# An antibody against bacterial Coq4, one variant at a time

The starting design is an antibody Fv set against a largely basic surface of the bacterial coenzyme Q biosynthesis protein Coq4.

Target sequence: MNNQQTLRQGLENYYRSNPEFTRNRDLQLGWLRIPWRDLQRHDIMHIVTGYNTTIDDEMRLIGFLLTGLSWCRPWTYYVQNIGSAAEIFWRSCWGQAVGNSPMPYRPLDILRFYLTGIKQGLRVHQQIDAYMDPATVMDQDLKTLRQTYGIKNAGAWDAK

Starting design: VH: EVQLVESGGGLVKPGGSLRLSCAASGYTFEPDDSHWVRQAPGKGLEWIGYIFIYQGKPHYNEKFKTRFTISVDKAKNSAYLQMNSLRAEDTAVYYCTRDDDESDDFAYWGQGTLVTVSS VL: DIQMTQSPSSLSASVGDRVTITCRASEDFLLLVAWYQQKPGKVPKLLIYDDDKLQTGVPSRFSGTGSGTDYTLTISSLQPEDVATYFCQQLGRNKYTFGQGTKLEIK

Predicted complex (target, then binder):
Amino acid sequence: MNNQQTLRQGLENYYRSNPEFTRNRDLQLGWLRIPWRDLQRHDIMHIVTGYNTTIDDEMRLIGFLLTGLSWCRPWTYYVQNIGSAAEIFWRSCWGQAVGNSPMPYRPLDILRFYLTGIKQGLRVHQQIDAYMDPATVMDQDLKTLRQTYGIKNAGAWDAK
Amino acid sequence: EVQLVESGGGLVKPGGSLRLSCAASGYTFEPDDSHWVRQAPGKGLEWIGYIFIYQGKPHYNEKFKTRFTISVDKAKNSAYLQMNSLRAEDTAVYYCTRDDDESDDFAYWGQGTLVTVSS
Amino acid sequence: DIQMTQSPSSLSASVGDRVTITCRASEDFLLLVAWYQQKPGKVPKLLIYDDDKLQTGVPSRFSGTGSGTDYTLTISSLQPEDVATYFCQQLGRNKYTFGQGTKLEIK
């Protein structure tokens, strides 16, 4: 009953299944620092939406975030978050390399996954602040959180 | 087990009004949306509108927006379709439906209630 | 509003045949497409959602494909229990539109 667990419980299972993921620390890539909060927000969205960490679902999630979240921040903030996007992409590639899915995707398939996510993001009843403080949501039941914004469990991350 | 029961159908003259009710029971979770869909005899499905139950906010197919009103009573776990200025082409079986909070926006259906608009 | 046009309106096929039903939207509003099966006297059942995803419990002989304005439901090997009317549906925020339906019969 994934809807009855708290977000914290879902994240613990997520990190238990992916012990190699960066957790609880900023990621330093040379001169670029990737704030843990940005990684944490992305991981939270995996649990809230149910998209798993395979390349296809990662692309669907990225599309979902574009239209399902509120991105009211200066453009310079988005440039600073390129490192977070690189880490998230590496996680998806690492999952494929370890054998989660051996089937390579064509560029058109990647675009289709991304567009599907965009379409799903347009269906939310209320956008989530893309910059919400994770601490404010960690102990909420996933059902209550999903109902507040009208987010359906479009993926299957927490269903299996 | 989730059950939806429509009521309020019947024979009505053109220009008349009718209020359909949909009583829901058997939920183990709170549903998001309650839809109304109709099917004229020998015809396909036609979506009328839905209400986002949490906020009580209705949304309509533009075809019906001026004549039909959707509402919900959370305490009775019931949704309503108020139909005004009825016409012969409104003759159909009317269904209430609800989502399963996943991928199926029309997961649960009532058995339908027949509305006949005839002189 | 978006119009969904299905073709053909009816068709007959033999058991084992590959069956294809198409659906065209009047415009591309970046809305999702779903496919439903309605057997006589029954309520519609979801087959395909999110354009091409198979619903849990639906046989793998059903598949969906398409993009933009053109979408297709395929039954790879028709079975006797697949006799039904099939509907496409475009859906998104505050918008749901059904196609007119395609009646499928066994020869």

Residues are numbered sequentially along each chain, not by an antibody convention. All structures, and all gains, losses and neutral effects described here, are computational estimates rather than measurements.

The light chain lies along a target helix, with light-chain L32 against target K119 and Q120 and light-chain D51 paired with K119. Heavy-chain D33, Y50 and F52 gather around target H125 in the following loop, while heavy-chain D99, D101 and D105 form salt bridges with target K152, K143 and R123. Each variant is compared with the working design, the best one so far.

## CDR-L1, CDR-L2 and CDR-H3

Light-chain D52, in CDR-L2, only grazes target R112. What does D52->H do?

The predicted effect is strongly negative, and the complex can no longer be modelled reliably. Losing a negative charge near a basic surface may matter, but so faint a contact does not explain the size of the drop.

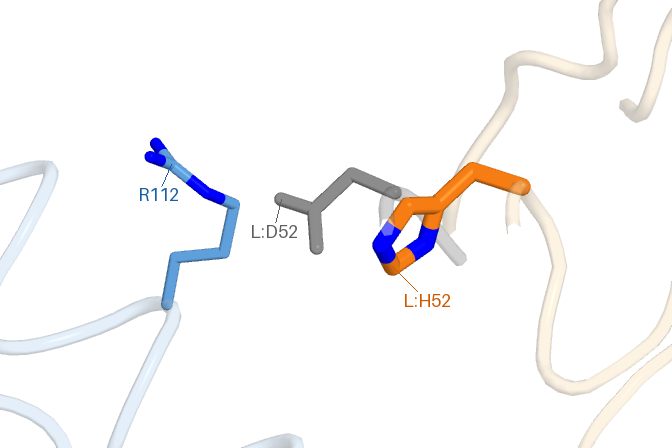
Light-chain D52->H beside target R112, with the old side chain gray, the new one orange and target residues blue. Only one of the repeated predictions is pictured each time, with dashes for its possible hydrogen bonds; the discussion ignores those that don't recur across predictions.

Heavy-chain D104, in CDR-H3, has no lasting target contact, and light-chain L32, in CDR-L1, rests on target K119 and Q120. What follows from heavy-chain D104->Y with light-chain L32->F?

The predicted effect is positive, and both replacements enter the working design. Y104 lies against target R123, H125, G150 and K152 and hydrogen-bonds to the G150 backbone. F32 extends its position's reach to target T116 and R123. Elsewhere, heavy-chain D32 gains a salt bridge with target K152, and light-chain K53 no longer sits close to the like-charged target R60. Aromatic rings plausibly suit the long stems of lysine and arginine, though the credit cannot be divided.

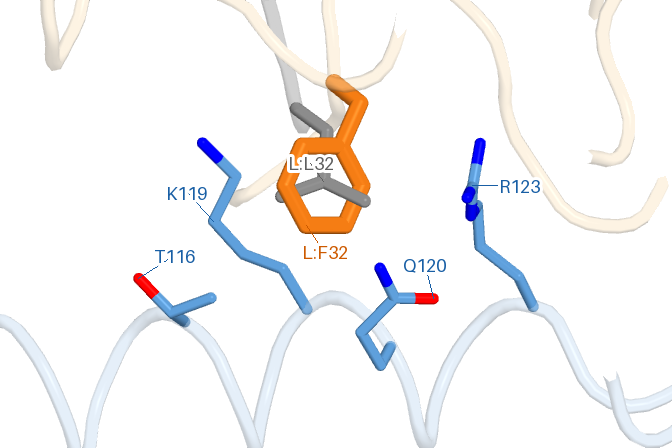
Light-chain L32->F with target T116, K119, Q120 and R123.

Heavy-chain Y104 now nestles between target R123, H125, G150 and K152. How does Y104->W fare?

Here the predicted effect is large and negative, with no dependable placement of the antibody. Tryptophan may be too bulky for the site, and it lacks the hydroxyl that probably bonds to G150.

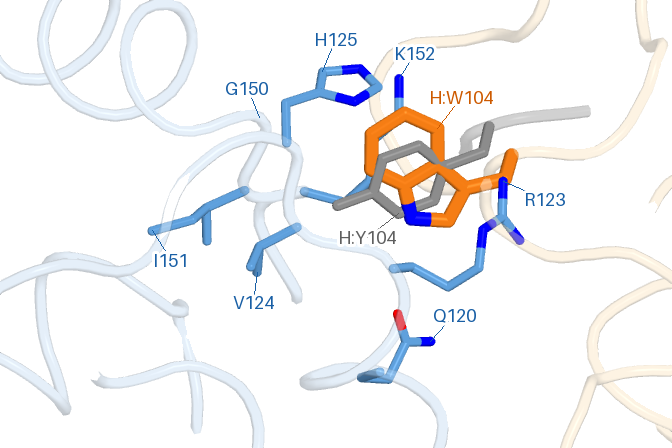
Heavy-chain Y104->W amid target Q120, R123, V124, H125, G150, I151 and K152.

## CDR-H1 and the surrounding loops

In CDR-H1, heavy-chain F29 brushes target K143, while heavy-chain D33 touches and hydrogen-bonds to target H125. What happens with F29->T and D33->L together?

The pair has a sharply negative predicted effect and leaves the binding geometry uncertain. Leucine cannot supply the side-chain hydrogen bond to H125, a likely cost, but the threonine may also contribute.

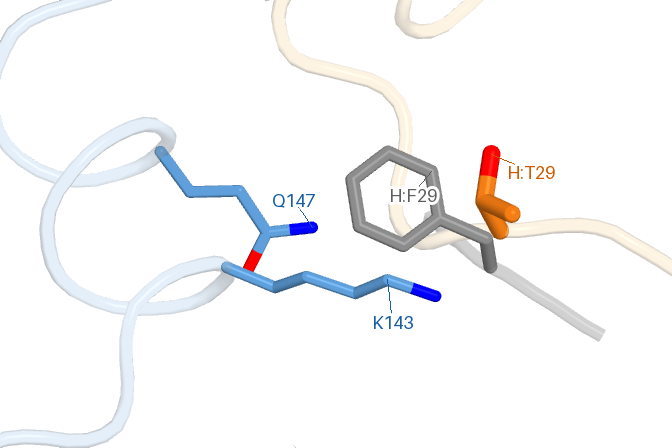
Heavy-chain F29->T near target K143 and Q147, with the variant laid onto the earlier design's pose.

What about heavy-chain F29->W alone, at the same light contact with target K143?

The predicted effect is neutral, so the working design keeps F29. Tryptophan also just skims K143, and neighboring heavy-chain E30 gains contact with target Q147. This edge position seems to have room for a larger ring without rewarding it.

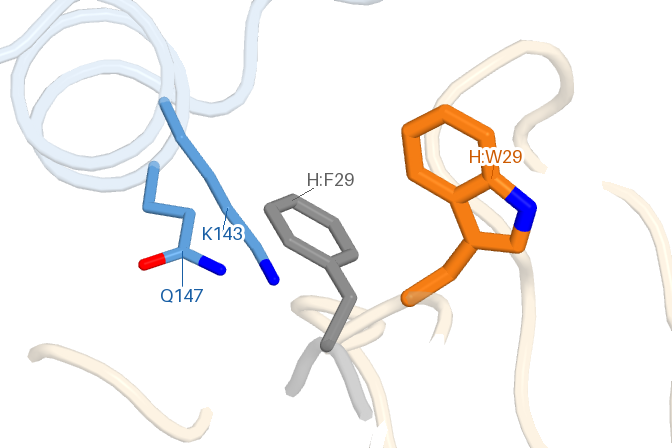
Heavy-chain F29->W near target K143 and Q147.

Heavy-chain E102, in CDR-H3, grazes target K152 and N153, and light-chain L30, in CDR-L1, grazes target I118, K119 and L122. What comes of heavy-chain E102->D with light-chain L30->Q?

Together they have a negative predicted effect. D102 keeps the same faint contacts, but Q30 brushes only K119, and light-chain L31 now meets target L122. A polar side chain may suit the hydrophobic I118 and L122 less well, although the shorter acid could share the blame.

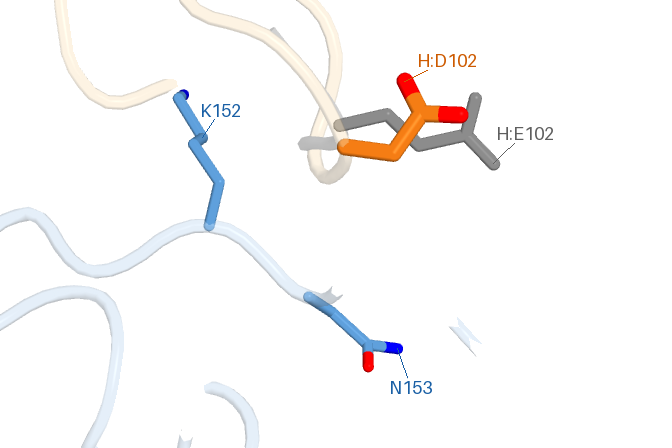
Heavy-chain E102->D beside target K152 and N153.

Heavy-chain F29 lies at the fringe of target K143, and heavy-chain Y50, in CDR-H2, leans on target H125. What is the result of F29->D with Y50->F?

The predicted effect is negative, even though D29 forms a salt bridge with K143 and F50 stays against H125. The contacts do not explain the loss. An exposed salt bridge may be worth too little to offset giving up the ring at 29 or the hydroxyl at 50.

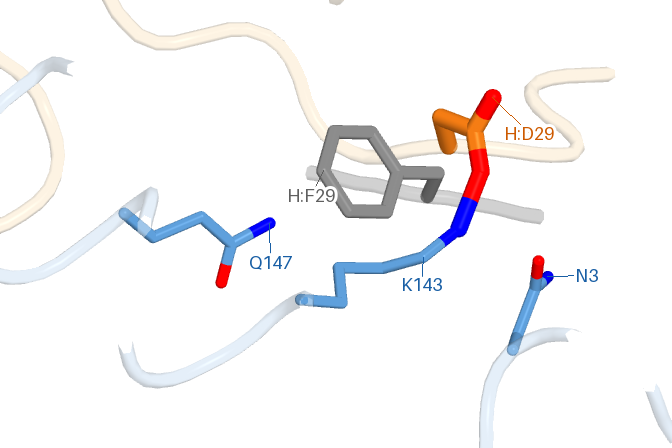
Heavy-chain F29->D with target N3, K143 and Q147.

## CDR-H3 and the light chain along the target helix

Heavy-chain S103, in CDR-H3, has marginal contact with target K152, and light-chain D51, in CDR-L2, forms a salt bridge with target K119. What do heavy-chain S103->V and light-chain D51->P do?

Their predicted effect is heavily negative, and no trustworthy complex emerges. Proline removes the charge that paired with K119 and could distort the loop. The valine's share is unknown.

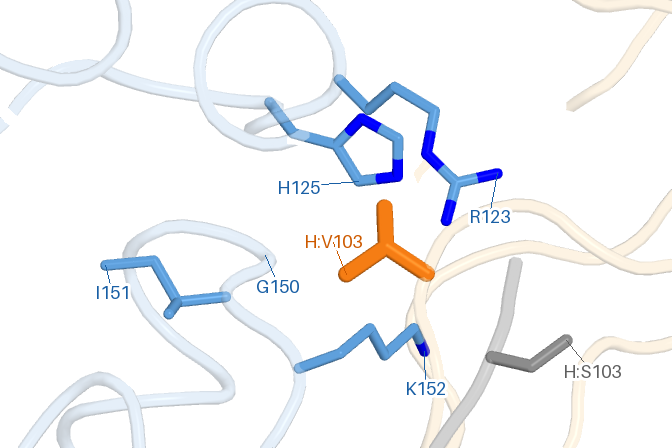
Heavy-chain S103->V with target R123, H125, G150, I151 and K152, the variant laid onto the earlier design's pose.

Heavy-chain S103 still skims target K152, and light-chain L91, in CDR-L3, by now only grazes target R123. How does heavy-chain S103->T fare alongside light-chain L91->D?

A positive predicted effect carries both into the working design. D91 forms a salt bridge with R123, while T103 remains at the fringe of K152. Light-chain L30 settles against target K119, although heavy-chain Y104 loses touch with target H125 and heavy-chain E102 comes near the like-charged target D158. The new charge pair is the likeliest source of the gain, but neither replacement is tested alone.

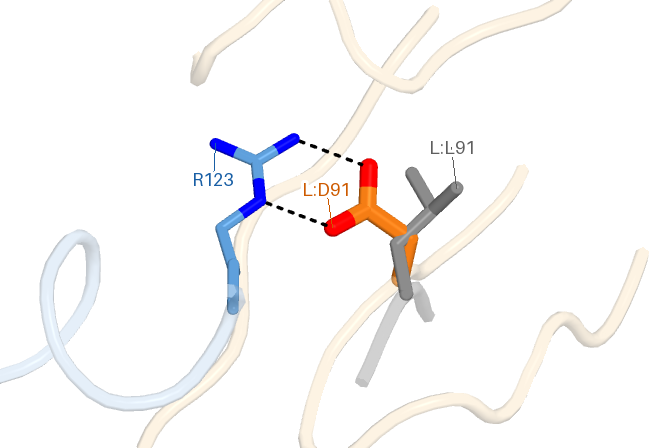
Light-chain L91->D beside target R123.

## The contacts around target H125 and R123

Heavy-chain D33 hydrogen-bonds to target H125, and light-chain F32 covers target T116, K119, Q120 and R123. What happens on combining heavy-chain D33->S with light-chain F32->I?

The predicted effect comes out negative. S33 has no persistent target contact, and I32 keeps only K119 and R123. Both smaller side chains seem to fall short of their former partners, so either could be responsible.

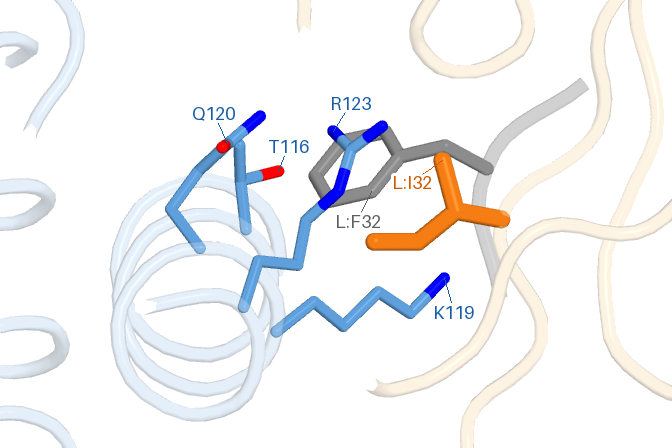
Light-chain F32->I with target T116, K119, Q120 and R123.

What does heavy-chain D33->K do alone, in place of the aspartate bonded to target H125?

This charge reversal has a negative predicted effect. K33 finds no stable partner. Despite some new contacts elsewhere, heavy-chain Y50, Y54 and Q55 lose their hold on target H125, T148 and Q126, respectively. Aspartate appears to anchor this region in a way that lysine, and probably serine and leucine, cannot.

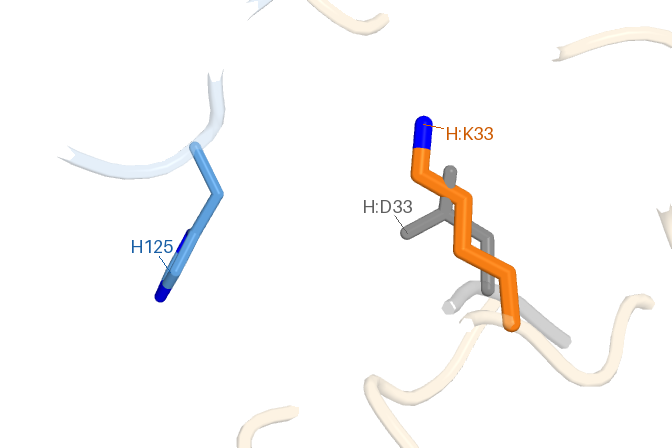
Heavy-chain D33->K beside target H125.

Heavy-chain Y104 rests on target R123, G150 and K152 and bonds to the G150 backbone. What follows from Y104->Q?

For glutamine the predicted effect is negative. It touches R123 and K152 and hydrogen-bonds to R123, but loses G150 altogether. Taken with the tryptophan variant, this suggests that the site suits tyrosine's particular shape and hydroxyl.

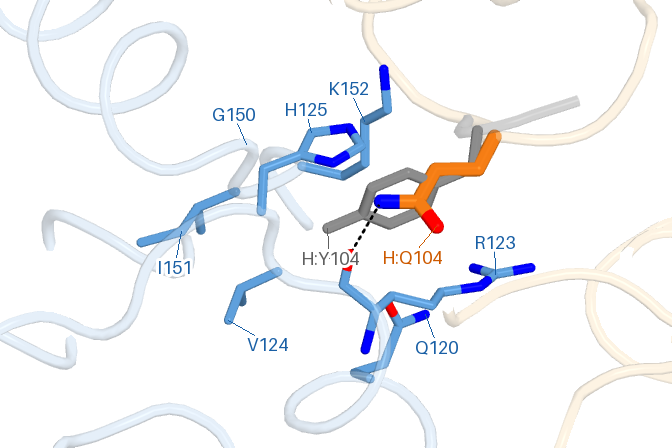
Heavy-chain Y104->Q amid target Q120, R123, V124, H125, G150, I151 and K152.

## CDR-H2 and CDR-L3

Heavy-chain Y54, in CDR-H2, lies against target Q147 and T148. What does Y54->H change?

The predicted effect is essentially neutral, and Y54 stays. Histidine keeps Q147 but loses T148, which suggests that the latter contact adds little.

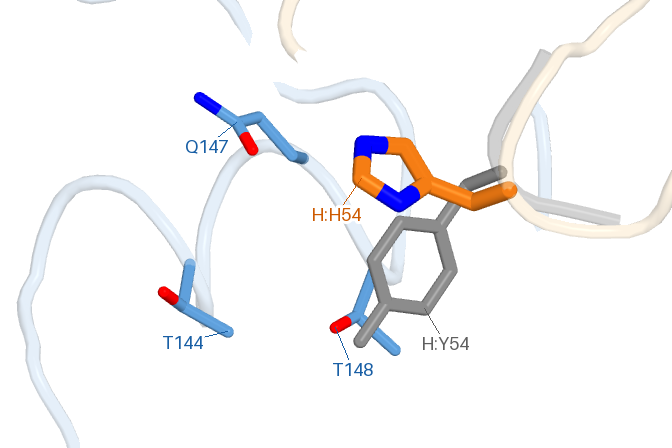
Heavy-chain Y54->H near target T144, Q147 and T148.

Light-chain G92, in CDR-L3, makes no sustained contact with the target. What about G92->S?

The predicted effect is positive, and S92 joins the working design. Serine has no sustained contact either, so the contacts do not account for the gain. It may stiffen the loop that carries light-chain D91.

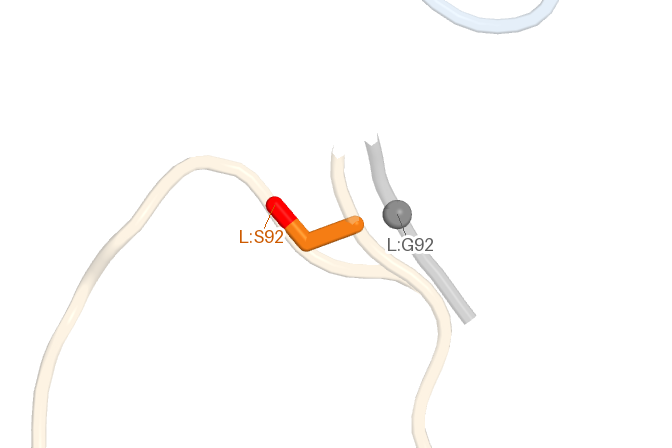
Light-chain G92->S, with no target residue close enough to be drawn.

## The resulting design

The best design overall carries heavy-chain S103->T and D104->Y with light-chain L32->F, L91->D and G92->S. It is predicted to be far better than the start, with moderate confidence in the modelled interface.

Final design: VH: EVQLVESGGGLVKPGGSLRLSCAASGYTFEPDDSHWVRQAPGKGLEWIGYIFIYQGKPHYNEKFKTRFTISVDKAKNSAYLQMNSLRAEDTAVYYCTRDDDETYDFAYWGQGTLVTVSS VL: DIQMTQSPSSLSASVGDRVTITCRASEDFLLFVAWYQQKPGKVPKLLIYDDDKLQTGVPSRFSGTGSGTDYTLTISSLQPEDVATYFCQQDSRNKYTFGQGTKLEIK

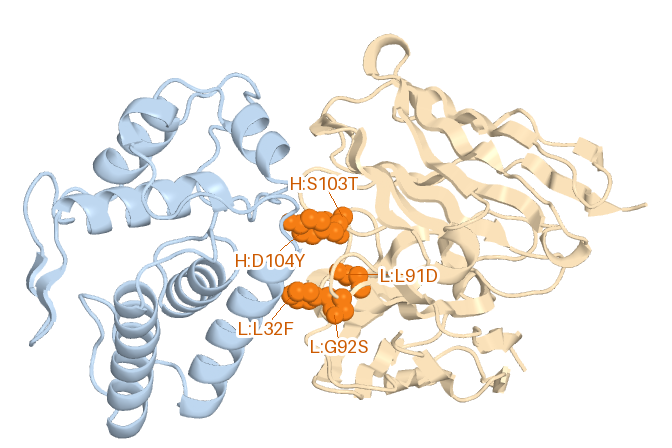
The whole final complex, with the target pale blue, the binder pale orange and side chains that differ from the start as orange spheres.

## What this target wants from a binder

The predictions favor acidic side chains facing the target's basic ones. In the final model, light-chain D51 pairs with target K119, light-chain D50 and D91 and heavy-chain D105 with target R123, and heavy-chain D32 and D99 with target K152. They also favor aspartate at heavy-chain 33, bonded to target H125 beside heavy-chain Y50 and F52.

Among these charges, the preferred rings are tyrosine at heavy-chain 104, reaching the target G150 backbone, and probably phenylalanine at light-chain 32, spread along the helix. Serine is favored over glycine at light-chain 92, while heavy-chain 29 and 54 each tolerate a different ring.

The predictions argue against lysine at heavy-chain 33, tryptophan or glutamine at heavy-chain 104 and histidine at light-chain 52. With less certainty, since these changes came in pairs, they also discourage proline at light-chain 51 and glutamine at light-chain 30. A new salt bridge at the rim, as with target K143, does not guarantee stronger predicted binding.